# Side-chain replacements in a minibinder against a MarR family regulator

A lone tryptophan sits among leucines and phenylalanines in the binding site of this target, a MarR family winged helix-turn-helix transcriptional regulator from an unclassified Planococcus. The site is mostly helical and also offers tyrosines, charged side chains and a short stretch of loop.

Target: MENITVKTKLDQFFEKSQSLERIYEEYALSKGLTYMSFTVLGIIYDNPESCTQKLIVDRSLYTKQSVNLIIKSFWQDGYVELKEDPADRRNKKIYFTGKGRIYADEVIGKLQNVEKQAMEQLSDDQWEQLLQMVDVFEKKFLSGMADLLSSNA

Starting 70-residue minibinder: FLFFYQYRVAMKKIDDYEKDPSPDGEKDLKELIKKLLKLYRDYSKSDDPASKLIAFFILMLIVYAAYVLS

Folding the sequences together gives this model.
């Protein structure tokens, strides 16, 4: 009975997330991007002076091989340049070209403005209240998961 | 908001295991949980409200994956 209630709440939560995910996918397709290439573009955009292949892989759910193919495609299209990291040749630094920055401003920058405007519909107090409720759940769940993972080791 | 771009990958793995459990699927789902925990820690480091919400969405995916494994 309690498990049925938990599943119902999880289903309700993810129904909302599903509608948001569909909007992001539709936007990416409208710009001629796959969902994966859209994700990679966004990571580079958010880390303009510090982006590497390792960072992209660490910040995503995609394989190193898939990420490498996307980076190569952006390089071939003239959007990015690659520079070796003197400390680690495997971990090349990724920079936008001028063409790439203009493209990324149009695709990711405009999206981020829409996200900002949506966030501004909530007051600072409403944001704080939301984050406090999130914190209550996080603290209890994380302690419970730590206990569970230790018992399975 | 980077996490929403990747939501589909996580949900597909969880849904596939729920519909057709297997030892290989269980291994894949445990690897997903490890990756999601790493992402959660990265987003939780920021005091930015958007990063905190992204961290919460990642945590809810972990909860869903753990529920399906049980």
């Amino acid at each position: 009975m309690e498990n049925i209630t938990v599943k119902t709440k999880l289903d309700q939560f993810f129904e909302k997330s599903q509608s948001l995910e569909r909007i992001y996918e539709e936007y990416a397709l409208s710009k001629g991007l796959t969902y994966m290439s859209f994700t990679v573009l966004g990571i580079i955009y958010d880390n303009p002076e510090s982006c590497t292949q390792k960072l992209i892989v660490d910040r995503s759910l995609y394989t190193k091989q898939s990420v490498n193919l996307i980076i190569k495609s952006f390089w071939q299209d003239g959007y990015v340049e690659l520079k070796e990291d003197p400390a680690d040749r495997r971990n090349k630094k990724i920079y936008f070209t001028g063409k790439g920055r203009i493209y990324a401003d149009e695709v990711i920058g405009k999206l981020q403005n829409v996200e900002k405007q949506a966030m501004e519909q909530l007051s600072d107090d409403q944001w704080e209240q939301l984050l406090q409720m999130v914190d209550v759940f996080e603290k209890k769940f994380l302690s419970g998961m730590a206990d569970l993972l230790s018992s399975n080791a | 908001f980077l996490f929403f771009y990747q939501y589909r990958v996580a949900m597909k793995k969880i849904d596939d295991y729920e519909k057709d459990p297997s030892p290989d699927g269980e291994k894949d789902l445990k690897e997903l949980i490890k990756k999601l925990l790493k992402l959660y820690r990265d987003y939780s480091k920021s005091d930015d409200p958007a990063s905190k919400l992204i961290a919460f969405f990642i945590l809810m995916l972990i909860v869903y994956a753990a529920y399906v494994l049980s």

Each candidate was made from the current lead, the best design so far, and compared with it. All structures and outcomes came from a prediction model, with nothing measured at the bench.

## F3R

F3, in the binder's N-terminal loop, had no lasting contact with the target. Arginine here brought a large predicted gain, and the candidate became the current lead. R3 lay against target Y24 and F38 and hydrogen-bonded to Y35. Its long stem and polar tip probably suit a patch of aromatic rings and hydroxyls.

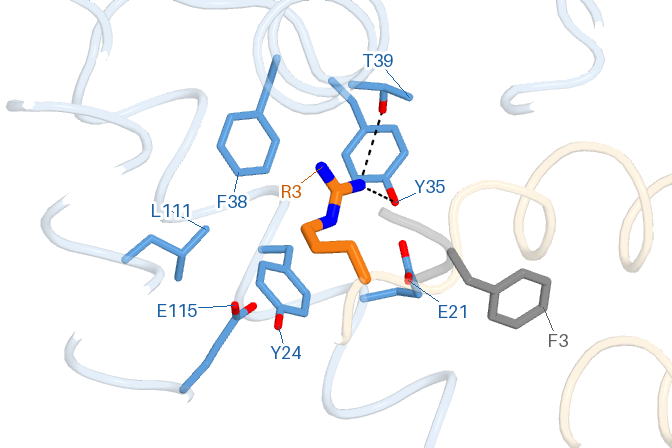
F3R near target Y24, Y35 and F38, with the old side chain gray, the new one orange and target residues blue. Here and below, any dashes link polar atoms that lie close in one sampled model; the text counts only contacts that most of the models share.

## F1W and R8M

Binder F1 touched target Q112 and E115, while R8, in helix 1, met target Y35 and formed a salt bridge with E25. Predicted binding was much weaker with both replaced. W1 contacted target Q112 and M119, and M8 contacted S17 and E21. The lost salt bridge was a plausible cause, though this pair alone could not establish that.

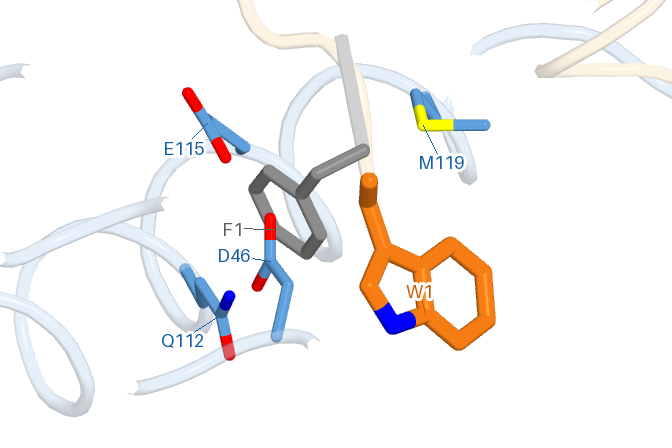
F1W with target D46, Q112, E115 and M119.

## K35M

K35, in binder helix 2, rested on target L61. Methionine left the prediction essentially unchanged. It kept that contact, suggesting that lysine's charge mattered little.

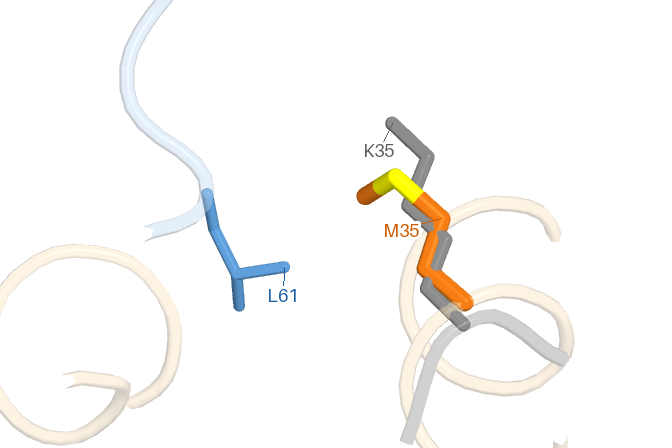
K35M beside target L61.

## F4Y

Binder loop residue F4 only grazed target S17 and E21. With tyrosine, the model found binding about as likely as before. Y4 was equally peripheral, and its hydroxyl found no steady partner.

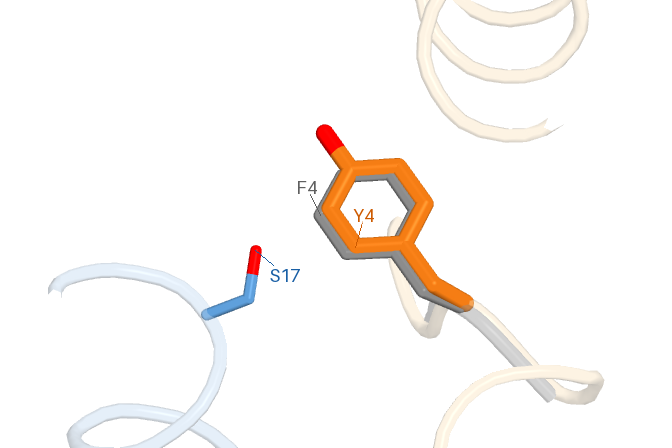
F4Y beside target S17.

## L36I

L36, in binder helix 2, just brushed target L61. Isoleucine was predicted to destabilize the complex greatly. I36 made the same faint contact, but the binder shifted, separating its R3 from target Y24 and its Y7 from S17 and Q18. Local contacts do not explain this, although isoleucine's branching near the backbone may have disturbed the helix.

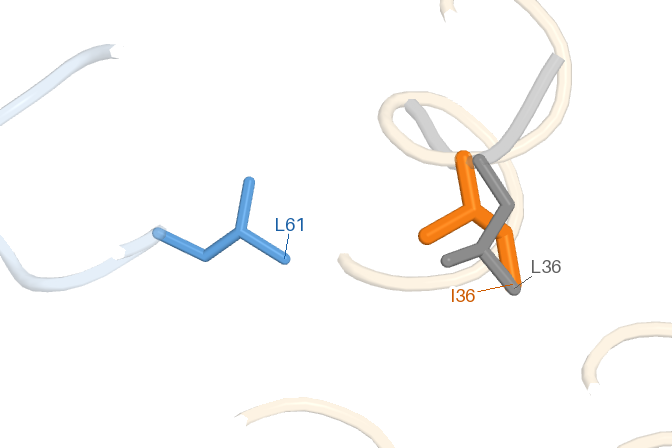
L36I beside target L61.

## Y7F and Y64R

Y7, in binder helix 1, lay along target F14, S17, Q18 and E21. Y64, in helix 3, touched target K7, L10 and F14 and hydrogen-bonded to D11. Together, the replacements made no real predicted difference. F7 kept the same neighbors, while R64 formed a salt bridge with target D11 but approached the positive K7, effects that may have canceled.

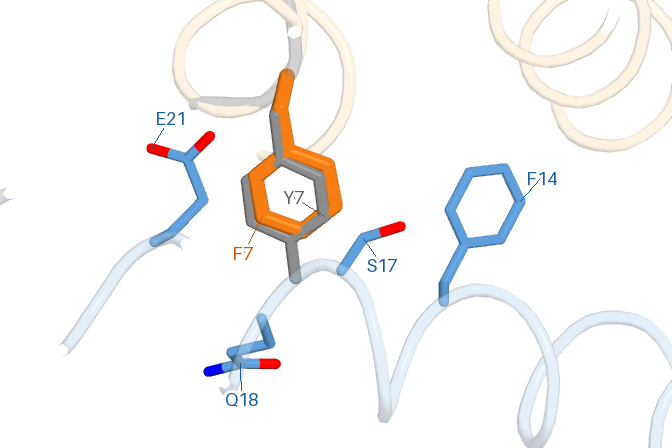
Y7F with target F14, S17, Q18 and E21.

## Y5F and Y7F

Binder loop residue Y5 contacted target T39 and I43 and hydrogen-bonded to D46, while Y7 lined the target helix from F14 to E21. Removing both hydroxyls gave a predicted loss. Neither ring kept more than a glancing contact. The missing D46 bond may have loosened this segment, but Y5F was never tried alone.

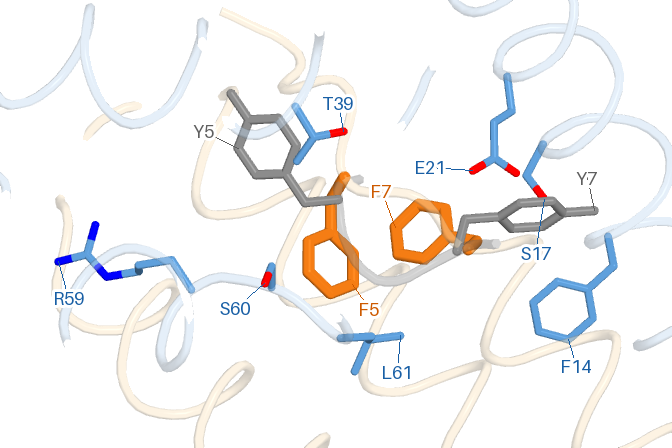
Y5F and Y7F with target F14, E21, T39 and R59.

## F1W

Binder F1, next to target Q112 and E115, was now replaced by itself. Predicted binding held level. W1 reached target D46, I108, L111 and Q112 to no net benefit. This suggested that the earlier loss came from R8M, alone or in combination.

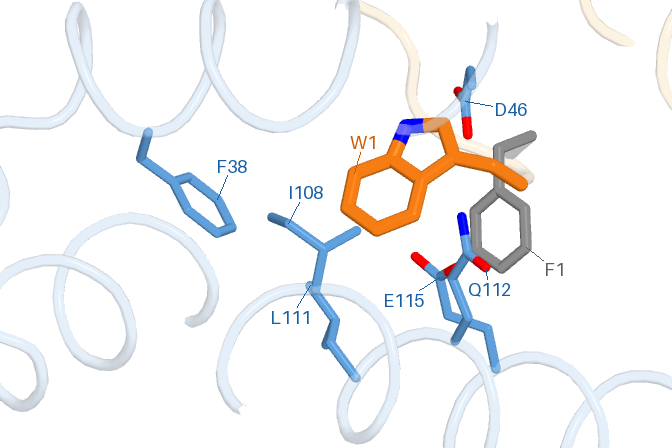
F1W with target D46, I108, L111 and Q112.

## R3L

Binder R3 lay against target Y24 and F38 and hydrogen-bonded to Y35. With leucine, the candidate was far less likely to bind, by the model. Like the original phenylalanine, L3 found no stable contact, so hydrophobicity alone seemed insufficient here.

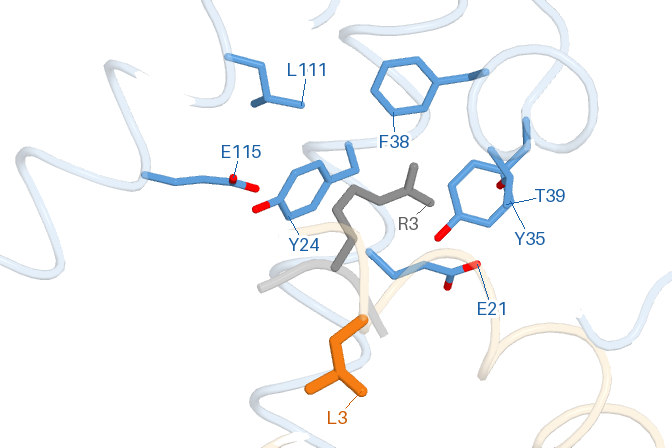
R3L with target Y24, Y35 and F38.

## Q6A

Q6, at the start of binder helix 1, touched target L61 and hydrogen-bonded to the backbone of R59. Alanine was predicted to stabilize the complex, and it joined F3R in the current lead. A6 nestled against target S60 and L61, with a backbone-to-backbone hydrogen bond to R59. The smaller side chain probably let the main chains approach.

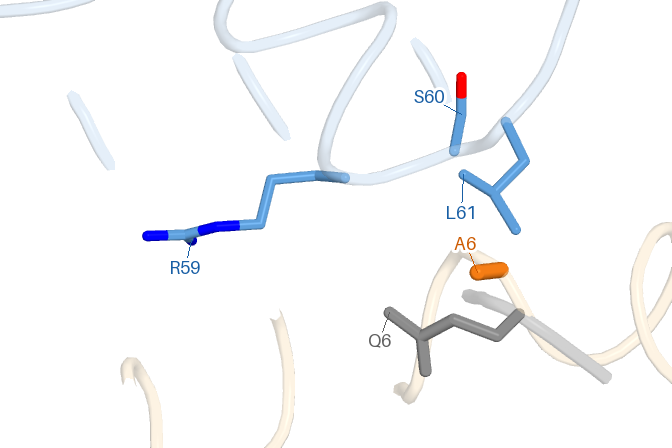
Q6A with target R59, S60 and L61.

## R3Q

In the new lead, binder R3 touched target Y24 and F38 and hydrogen-bonded to Y35 and T39. Glutamine weakened predicted binding. Q3 kept the aromatic contacts but lost the hydrogen bonds, suggesting that arginine's reach and donor groups both counted.

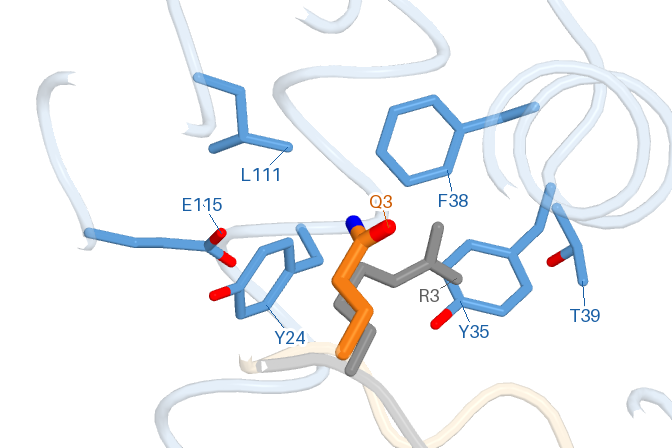
R3Q with target Y24, Y35, F38 and T39.

## P49A

P49, in binder helix 3, sat against the site's tryptophan, W127, and target L131. The model rated alanine about equally. A49 retained only W127, so the L131 contact appeared dispensable.

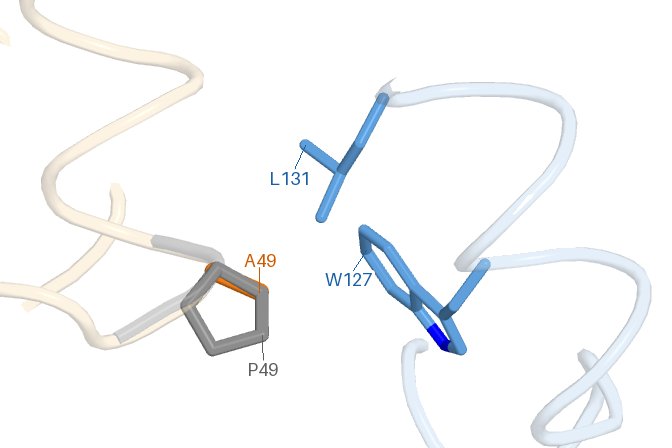
P49A with target W127 and L131.

## A6V

Binder A6 fitted against target S60 and L61 and bonded to the R59 backbone. Valine caused a large predicted loss. V6 kept only L61, and binder R3 lost its bond to target Y35. A branched side chain probably crowded this close approach more than flexible glutamine had.

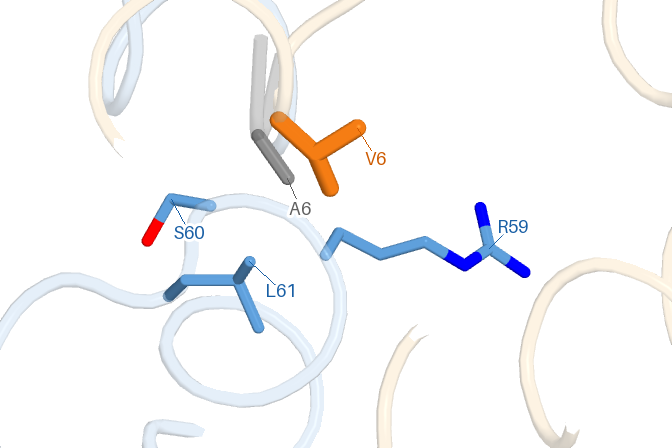
A6V with target R59, S60 and L61.

## L2W and Y64H

Binder loop residue L2 contacted target E115 and M119, and Y64 contacted target L10 and F14. The double replacement was less likely to bind, by the model. W2 added target W127, but H64 lost L10, and binder F1 let go of target D46 and M119. Either replacement could have been responsible.

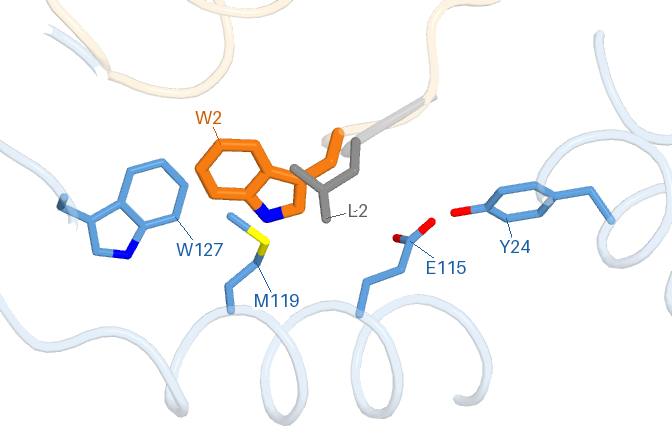
L2W with target Y24, E115, M119 and W127.

## L2H and F56T

Binder L2 touched target E115 and M119, while F56, in helix 3, sat among target F13, V134 and F137. Predicted binding fell sharply. T56 kept only V134. H2 hydrogen-bonded to target Y24 and E115, and binder F1 moved to different partners. Lost aromatic packing and a rearranged loop were both plausible causes.

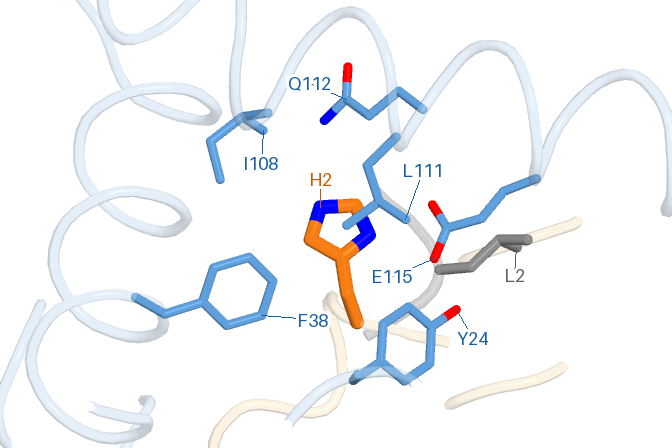
L2H with target Y24, L111, Q112 and E115, the old binder overlaid on the new pose.

## L59K

L59, in binder helix 3, leaned on target E138 and F141. Lysine was predicted to destabilize the complex. K59 kept both neighbors and even formed a salt bridge with E138, while the distant binder F1 changed partners. The ion pair may not have repaid the cost of placing a charge in a largely hydrophobic patch.

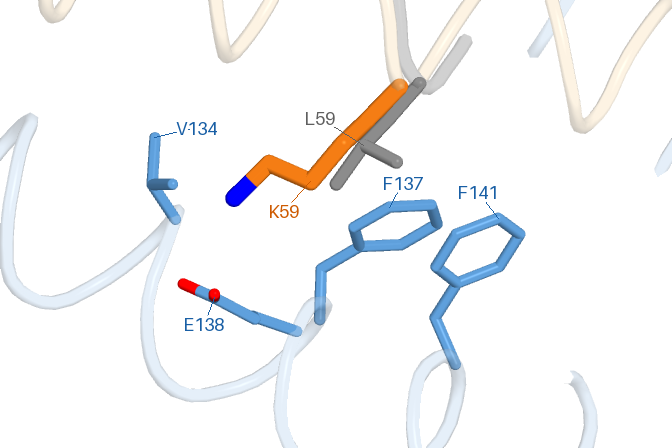
L59K with target V134, F137, E138 and F141.

## F1L and F57E

Binder F1 touched target Q112, E115, K116 and M119, with a backbone hydrogen bond to D46. F57, in helix 3, touched target F13. Predicted binding was stronger with both replaced, making this the current lead. L1 rested on target E115 and M119 and bonded to E115 through its backbone. E57 kept target F13 and added a hydrogen bond to S17. A better-seated terminus, the new polar contact or both may have helped.

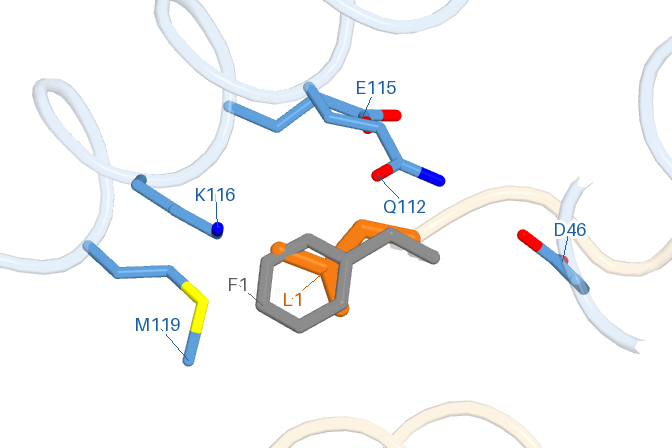
F1L with target D46, Q112, E115, K116 and M119.

## F1L, R3, A6 and F57E together

The best design combined F3R, Q6A, F1L and F57E. It showed a large predicted gain over the start, with a confidently modeled interface.

Final sequence: LLRFYAYRVAMKKIDDYEKDPSPDGEKDLKELIKKLLKLYRDYSKSDDPASKLIAFEILMLIVYAAYVLS

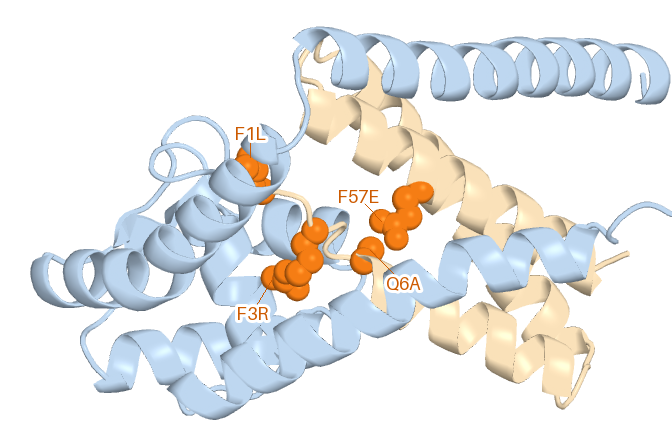
The final complex, with the target pale blue, the binder pale orange and side chains changed from the start as orange spheres.

## What this target wants

The predictions favor precise polar contacts near the binder's N-terminus. Position 3 did best with arginine, which spans target Y24 and F38 and bonds to Y35 and T39. Position 6 did best with alanine, small enough to tuck against target R59 to L61. Less directly, paired replacements support keeping binder Y5 for target D46 and binder R8 for target E25.

Along helix 3, the model favors a hydrophobic face, with binder F56, L59, M60 and V63 covering target F13, F14, F137 and F141. Binder L1 and E57 are supported only as a pair, while positions 4, 35 and 49 tolerated the replacements tried.

The predictions argue against hydrophobic or shorter side chains at binder position 3, branching near the backbone at 6 or 36, and lysine at 59. An added contact or salt bridge was no guarantee of a predicted gain.